# Designing a minibinder against a Dyadobacter four-helix bundle protein

The target is a four-helix bundle protein from Dyadobacter, and the binder a three-helix protein of 66 residues.

Target sequence: MRLEDLQIYQMAMKLGEDVWQIISEWSYWDKEAFGKQLIRAADSIAANLAEGFGRYHLKDSLNFCYYSRGSLKETISWLTKACNRNLLSKEKFEELTQLCNTLSIKLNNYIKTLRVPNFTVNK

Starting binder: SDENVEIAARLYFRHRVQQGASTALDDEASLRRAVRFAQRELREHGAPQASDAELRAAITRVRDSI

Backbone model:
Amino acid sequence: MRLEDLQIYQMAMKLGEDVWQIISEWSYWDKEAFGKQLIRAADSIAANLAEGFGRYHLKDSLNFCYYSRGSLKETISWLTKACNRNLLSKEKFEELTQLCNTLSIKLNNYIKTLRVPNFTVNK
Amino acid sequence: SDENVEIAARLYFRHRVQQGASTALDDEASLRRAVRFAQRELREHGAPQASDAELRAAITRVRDSI
């Protein structure tokens, strides 16, 4: 699968799986009130990247990257709340947010690649 | 240090993404195709030519960054 060769996609899929595993340990109430929103945000990171991949128009691909970046920010917000509410250990929170920070850097590099500037030409 | 070399490398990956194609550099053939693409982009835009070694390095750096 060609999309799956992309490192940011692999990392986004891993983040979604890690979040899923964490939520699986939560009570029914915590899953319904909180977990559903967290997993929706986390899975949207990869889903938006997939939606934009292979688009003929670069503007479409870029818009999905921006949606993915927004979902990443939302995921970090939900993870912070989960940690503050003792639904996520501080150790696991730090592990997941480090993954999110690395993914953010790579996503910005991917956006830069899609928005590559003009060549500099000498006279 | 060479902005045009990095631009050419990024243009290759942009092209691969638009085609829905692999961004992997799994073998020498894929790396050589990327280098040839980047050389063509430099030439077609009137930019200074770059060595194969310079382009290989830039292409690998961009691949690893995304």

The site spans the target's N-terminal residues, the region around Phe53 and Leu58, and the helix and tail from Lys106 to Thr120. The binder's first helix runs across it, its second meets the tail, and its C-terminus lies beside target Ile8 and Asn109.

All structures and binding effects here are computed, not measured. Each round makes substitutions in the baseline, the best binder so far.

## Round 1: Ser22Asn and Arg63Pro

What do these substitutions do to the interaction?

Result: They are predicted to loosen it greatly, leaving no reliable pose. Loop residue Ser22 had hydrogen-bonded to target Asp5, while Arg63 grazed target Gln7. Proline may disrupt helix 3, but neither change is tested alone.

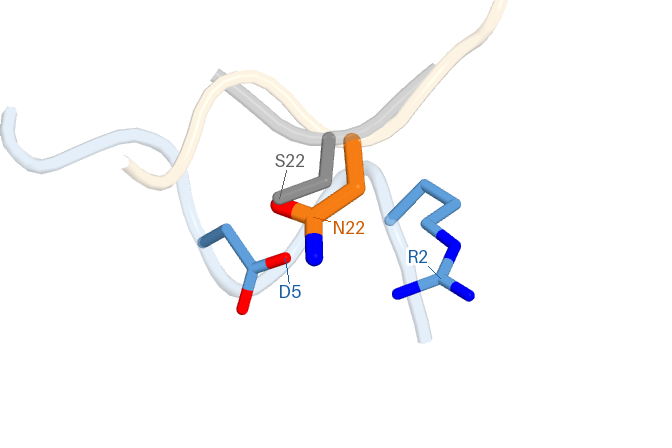
Ser22Asn, overlaid on the earlier pose near target Arg2 and Asp5, with the old side chain gray, the new orange and target residues blue. Only one of the repeated predictions is pictured each time, with dashes for its possible hydrogen bonds; the description keeps to bonds found in a majority of the models.

## Round 2: Ser22Tyr and Asp64Glu

Could you say whether this pair favours binding?

Result: No, the prediction is unfavourable. Tyrosine loses the hydrogen bond to target Asp5 and only brushes Met1 and Arg2. In helix 3, Glu64 adds a backbone bond to target Gln7, apparently without compensating.

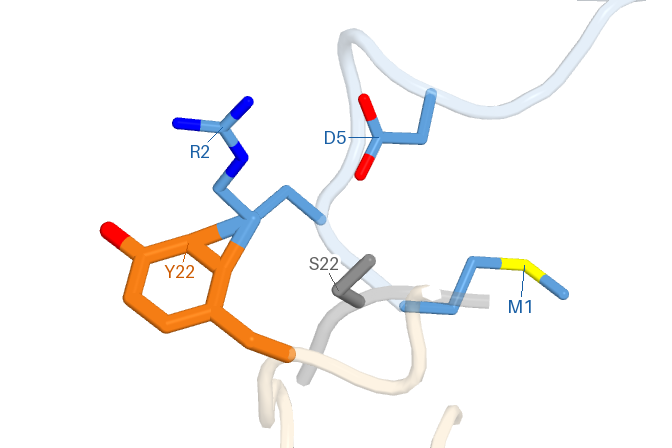
Ser22Tyr beside target Met1, Arg2 and Asp5.

## Round 3: Arg10Gln and Gln18Tyr

How do these helix 1 substitutions affect the bound state?

Result: It is destabilised in the model. The shorter Gln10 loses arginine's hydrogen bonds to target Asn109 and Thr113, though it no longer puts a positive charge near Lys112. Tyr18 leaves target Leu58 for Tyr56. Either shift could be responsible.

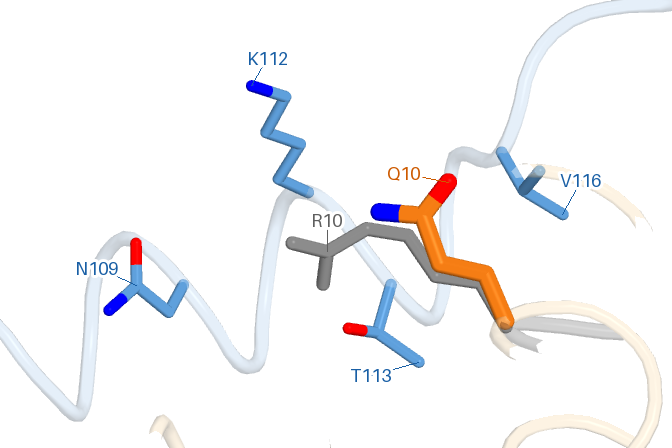
Arg10Gln with target Asn109, Lys112, Thr113 and Val116.

## Round 4: Ser22Gln, Pro48Met and Ser65Asn

Is binding enhanced in this variant?

Result: No, predicted binding is essentially unaltered, so the baseline stays. Gln22 loses the bond to target Asp5, loop residue Met48 hardly reaches the target, and Asn65 keeps its backbone bond to target Asn109. New contacts with target Met1 may offset the loss.

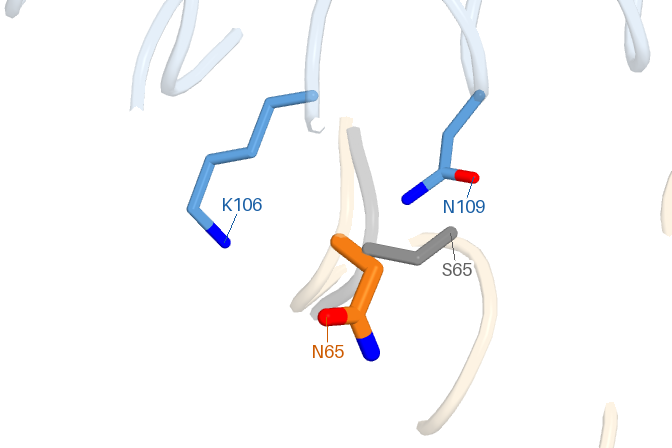
Ser65Asn near target Lys106 and Asn109.

## Round 5: Thr23Ala and Ala24Val

What do these loop substitutions do to the interaction?

Result: They are expected to loosen it. Ala23 gains target Met1 and Val24 stays against Asp5, but binder Val17 loses its contacts with target Gly54, Tyr110 and Leu114. The loop may be shifting helix 1.

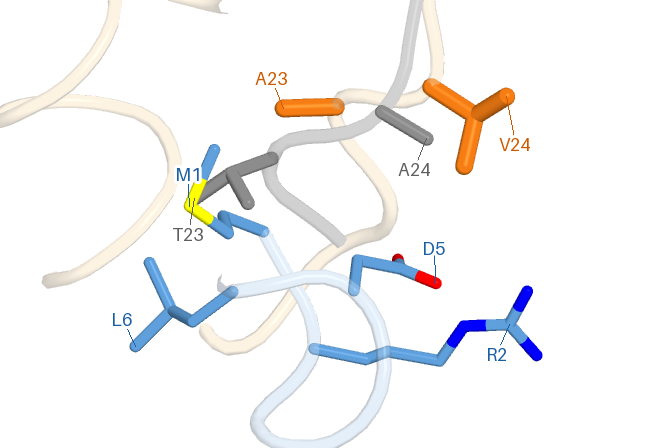
Thr23Ala and Ala24Val with target Met1, Arg2, Asp5 and Leu6.

## Round 6: Arg10Val and Arg63Gln

Would you call this pair favourable?

Result: No, it is predicted to be very unfavourable, with no dependable pose. Valine cannot supply Arg10's hydrogen bonds, a likelier cause than replacing Arg63, which only skimmed the target.

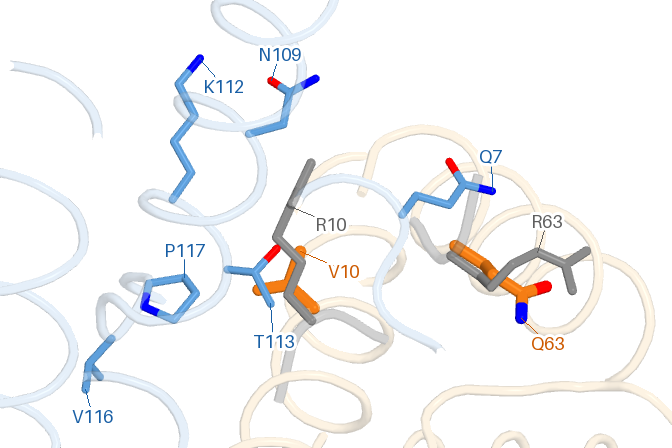
Arg10Val and Arg63Gln with target Gln7, Asn109, Lys112, Thr113, Val116 and Pro117.

## Round 7: Gln18Met and Ala47Leu

How would you characterise their impact on the bound state?

Result: The modelled complex is stabilised and becomes the baseline. Met18 keeps target Leu58 and adds Ser61. Leu47, in the loop after helix 2, packs against target Phe119, which alanine scarcely reached. Both plausibly cover more hydrophobic surface, though their contributions cannot be separated.

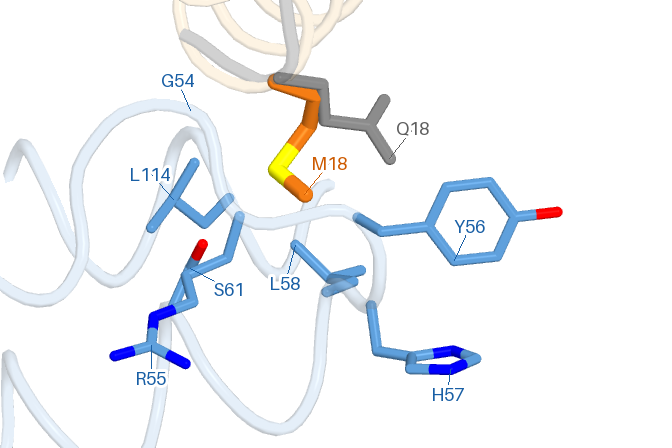
Gln18Met with target Gly54 through Leu58, Ser61 and Leu114.

## Round 8: Asn4Asp and Glu41Gln

Does this variant enhance binding?

Result: No, predicted binding is greatly diminished, and no pose is convincing. Asn4 in helix 1 and Glu41 in helix 2 both flanked target Phe119. Aspartate lacks the amide donor that probably served Asn4 in bonding to target Thr120.

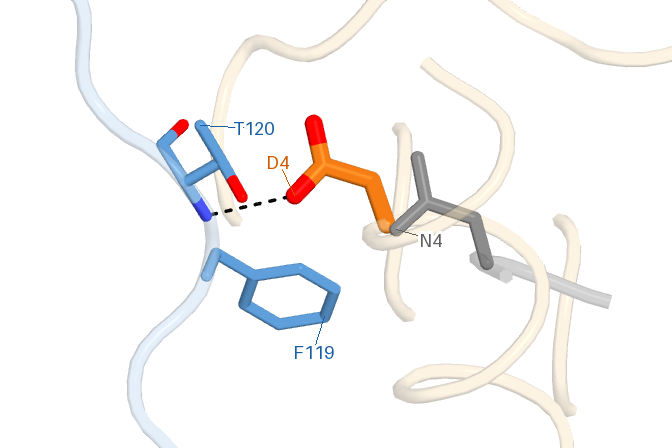
Asn4Asp beside target Phe119 and Thr120.

## Round 9: Asn4Glu and Ser22Ala

What happens to the interaction here?

Result: It loosens in the prediction. Glu4 still touches target Phe119 but loses the bonds to Thr120, and Ala22 cannot bond to target Asp5. Binder Ala8 also slips off that phenylalanine.

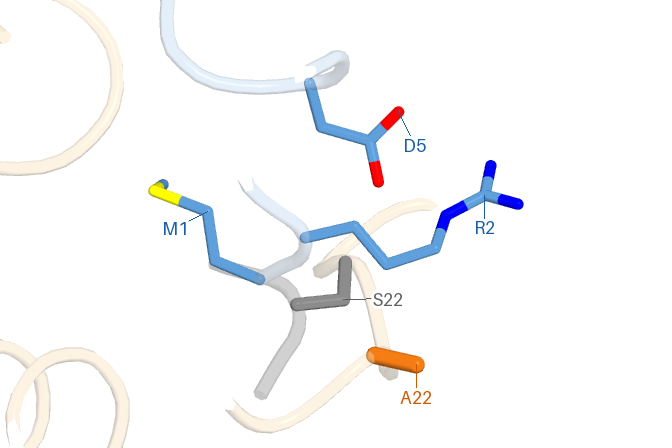
Ser22Ala near target Met1, Arg2 and Asp5.

## Round 10: Arg14Tyr, Ala21Val and Glu41Ala

Is this combination favourable?

Result: No, it is computed to be strongly unfavourable, without a trustworthy pose. In helix 1, Arg14 lay across target Leu58, Leu114 and Val116 and bonded to Leu114's backbone, which a rigid ring may not reproduce. Ala41 also offers target Phe119 less surface, while loop position 21 was peripheral.

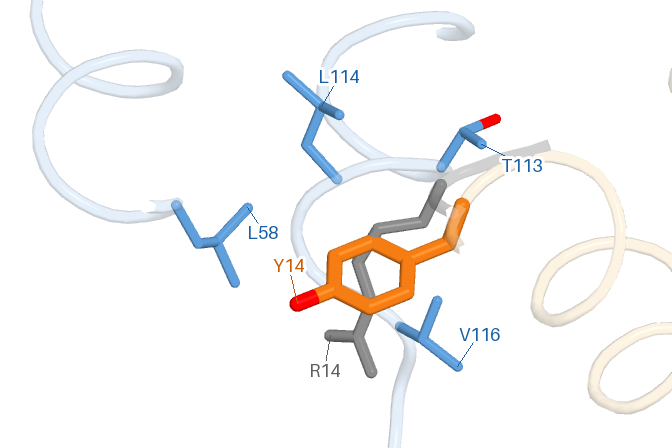
Arg14Tyr with target Leu58, Thr113, Leu114 and Val116.

## Round 11: Glu3Asp, Arg14Asn and Ala21Val

How does the bound state respond?

Result: It is predicted to be severely destabilised, with no clear pose. Asparagine lacks Arg14's reach, and shortening Glu3 may break its salt bridge to target Lys123. Ala21Val accompanies both Arg14 replacements, so it too is suspect.

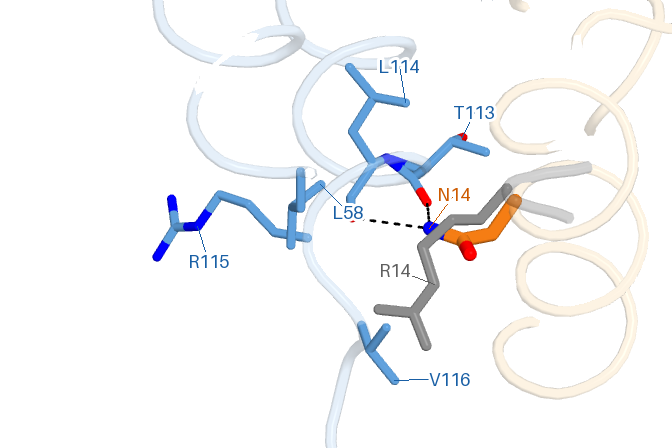
Arg14Asn with target Leu58 and Thr113 through Val116.

## Round 12: Arg10Thr, Ala21Trp and Ser65Leu

Do these substitutions enhance binding?

Result: No, modelled binding falls sharply. Thr10 loses the hydrogen bond to target Thr113, Leu65 loses the backbone bond to Asn109, and Trp21 merely grazes Phe53. Binder Ile66 also loses its backbone pairing with target Ile8.

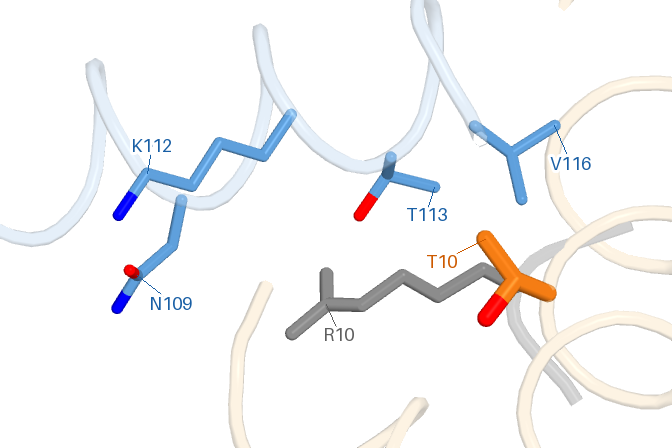
Arg10Thr with target Asn109, Lys112, Thr113 and Val116.

## Round 13: Val17Thr and Glu41Arg

What does this pair do to the interaction?

Result: It is expected to loosen it greatly. Thr17, in helix 1, keeps valine's contacts but sets a hydroxyl among target Phe53, Tyr110 and Leu114, where shedding water is probably costly. Arg41 largely withdraws from target Phe119.

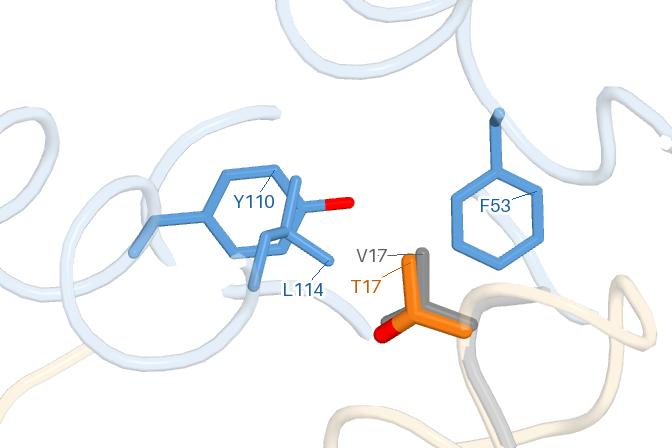
Val17Thr among target Phe53, Tyr110 and Leu114.

## Round 14: Ala21Leu and Glu41Phe

Could you say whether these changes are favourable?

Result: They are predicted to be neutral and are not kept. Leu21 remains marginal, and Phe41 packs against target Phe119 as glutamate did. Binder Arg14 gains a bond to target Val116's backbone, while binder Asn4 loses some contacts with the tail.

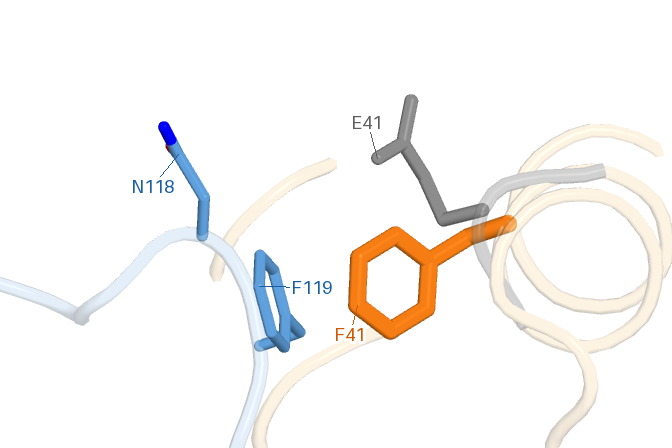
Glu41Phe beside target Asn118 and Phe119.

## Round 15: Asn4Lys, His45Trp and Ile66Met

What is their impact on the bound state?

Result: It is stabilised in the model, giving a new baseline. Lys4 and, in helix 2, Trp45 both stay against target Phe119, although the bonds to Thr120 go. The flexible terminal Met66 adds target Thr113, and binder Arg14 gains bonds to target Val116 and Asn118. These gains may outweigh the losses.

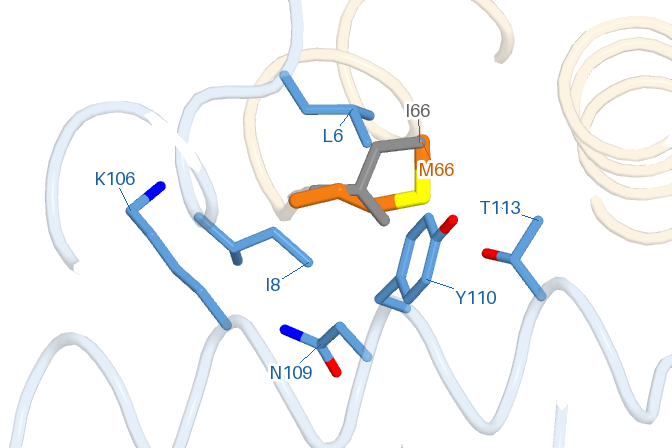
Ile66Met with target Leu6, Ile8, Lys106, Asn109, Tyr110 and Thr113.

## Round 16: Gly20Gln and Met66Ile

Is binding enhanced by this pair?

Result: No, the prediction is much weaker binding. Ile66 gives up target Thr113. Gln20 packs against target Phe53, but binder Val17 loses its backbone bond to Gly54, suggesting that the loop relies on glycine's flexibility.

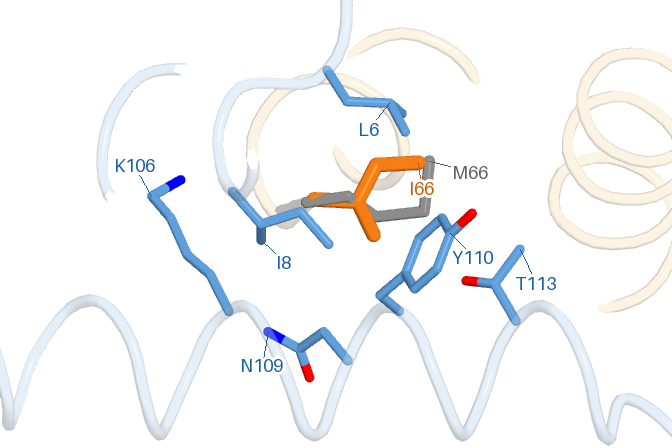
Met66Ile with target Leu6, Ile8, Lys106, Asn109, Tyr110 and Thr113.

## Round 17: Val62Ile, Arg63Met and Ser65Val

What do these helix 3 substitutions do to the interaction?

Result: They are predicted to loosen it drastically, and no pose is reliable. Val62 only brushed target Thr113, but Arg63 bonded to Asp5's backbone and Ser65 to Asn109. Nonpolar side chains may suit this polar patch poorly.

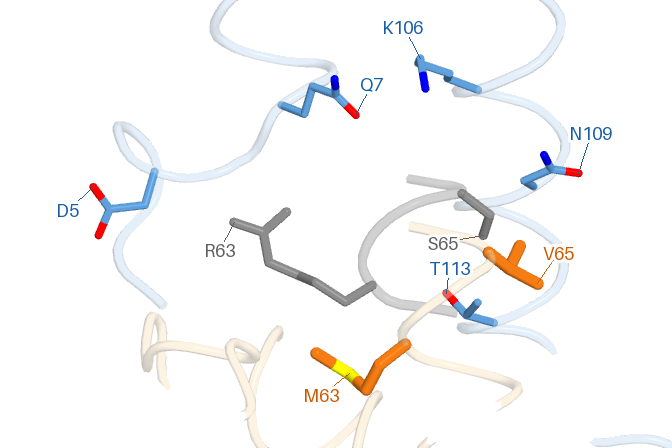
Ser65Val and Arg63Met with target Asp5, Gln7, Lys106, Asn109 and Thr113.

## Round 18: Val17Ile and Trp45His

Is this a favourable change?

Result: Yes, the prediction is favourable, and both substitutions are kept. Ile17 retains valine's partners, and its extra carbon may fill the hydrophobic patch better. The restored His45 still meets target Phe119, and binder Arg63 adds a backbone bond to target Gln7. The contacts alone do not settle which substitution helps.

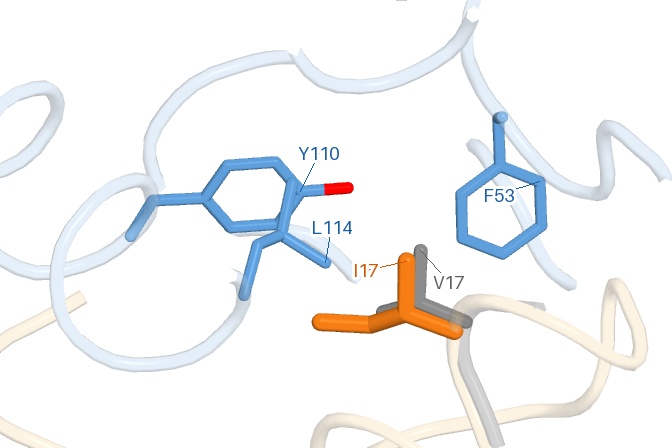
Val17Ile among target Phe53, Tyr110 and Leu114.

## What this target wants from a binder

The best design carries Asn4Lys, Val17Ile, Gln18Met, Ala47Leu and Ile66Met, and is predicted to bind far better than the starting one.

Final binder: SDEKVEIAARLYFRHRIMQGASTALDDEASLRRAVRFAQRELREHGLPQASDAELRAAITRVRDSM

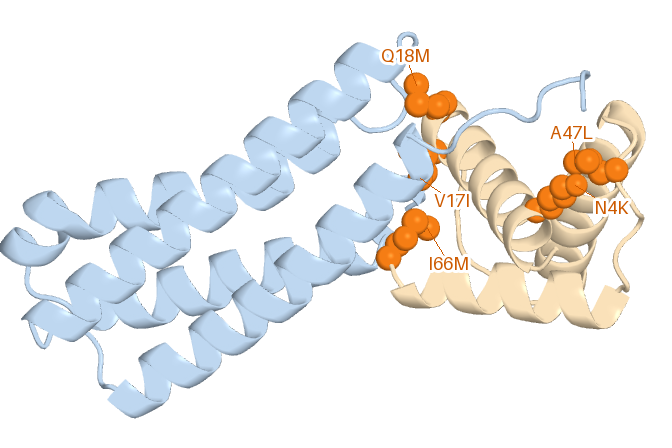
The final complex, with the target pale blue, the binder pale orange and side chains that differ from the start as orange spheres.

The predictions favour hydrophobic side chains at three places: isoleucine at binder position 17 against target Phe53, Tyr110 and Leu114, methionine at 18 against Leu58, and methionine at 66 against Tyr110 and Thr113. They also favour surrounding target Phe119 with binder positions 4, 7, 8, 11, 41, 42, 45 and 47, with lysine at 4 and leucine at 47.

Arginine is preferred at binder positions 10 and 14, probably because it both packs and donates hydrogen bonds. Binder residues 63 to 65 contribute mainly through bonds involving backbone atoms.

The predictions argue against acids at binder position 4, a polar group at 17, replacing Gly20, and proline or more hydrophobic residues at 63 and 65. Because substitutions always came in groups, each preference remains an inference.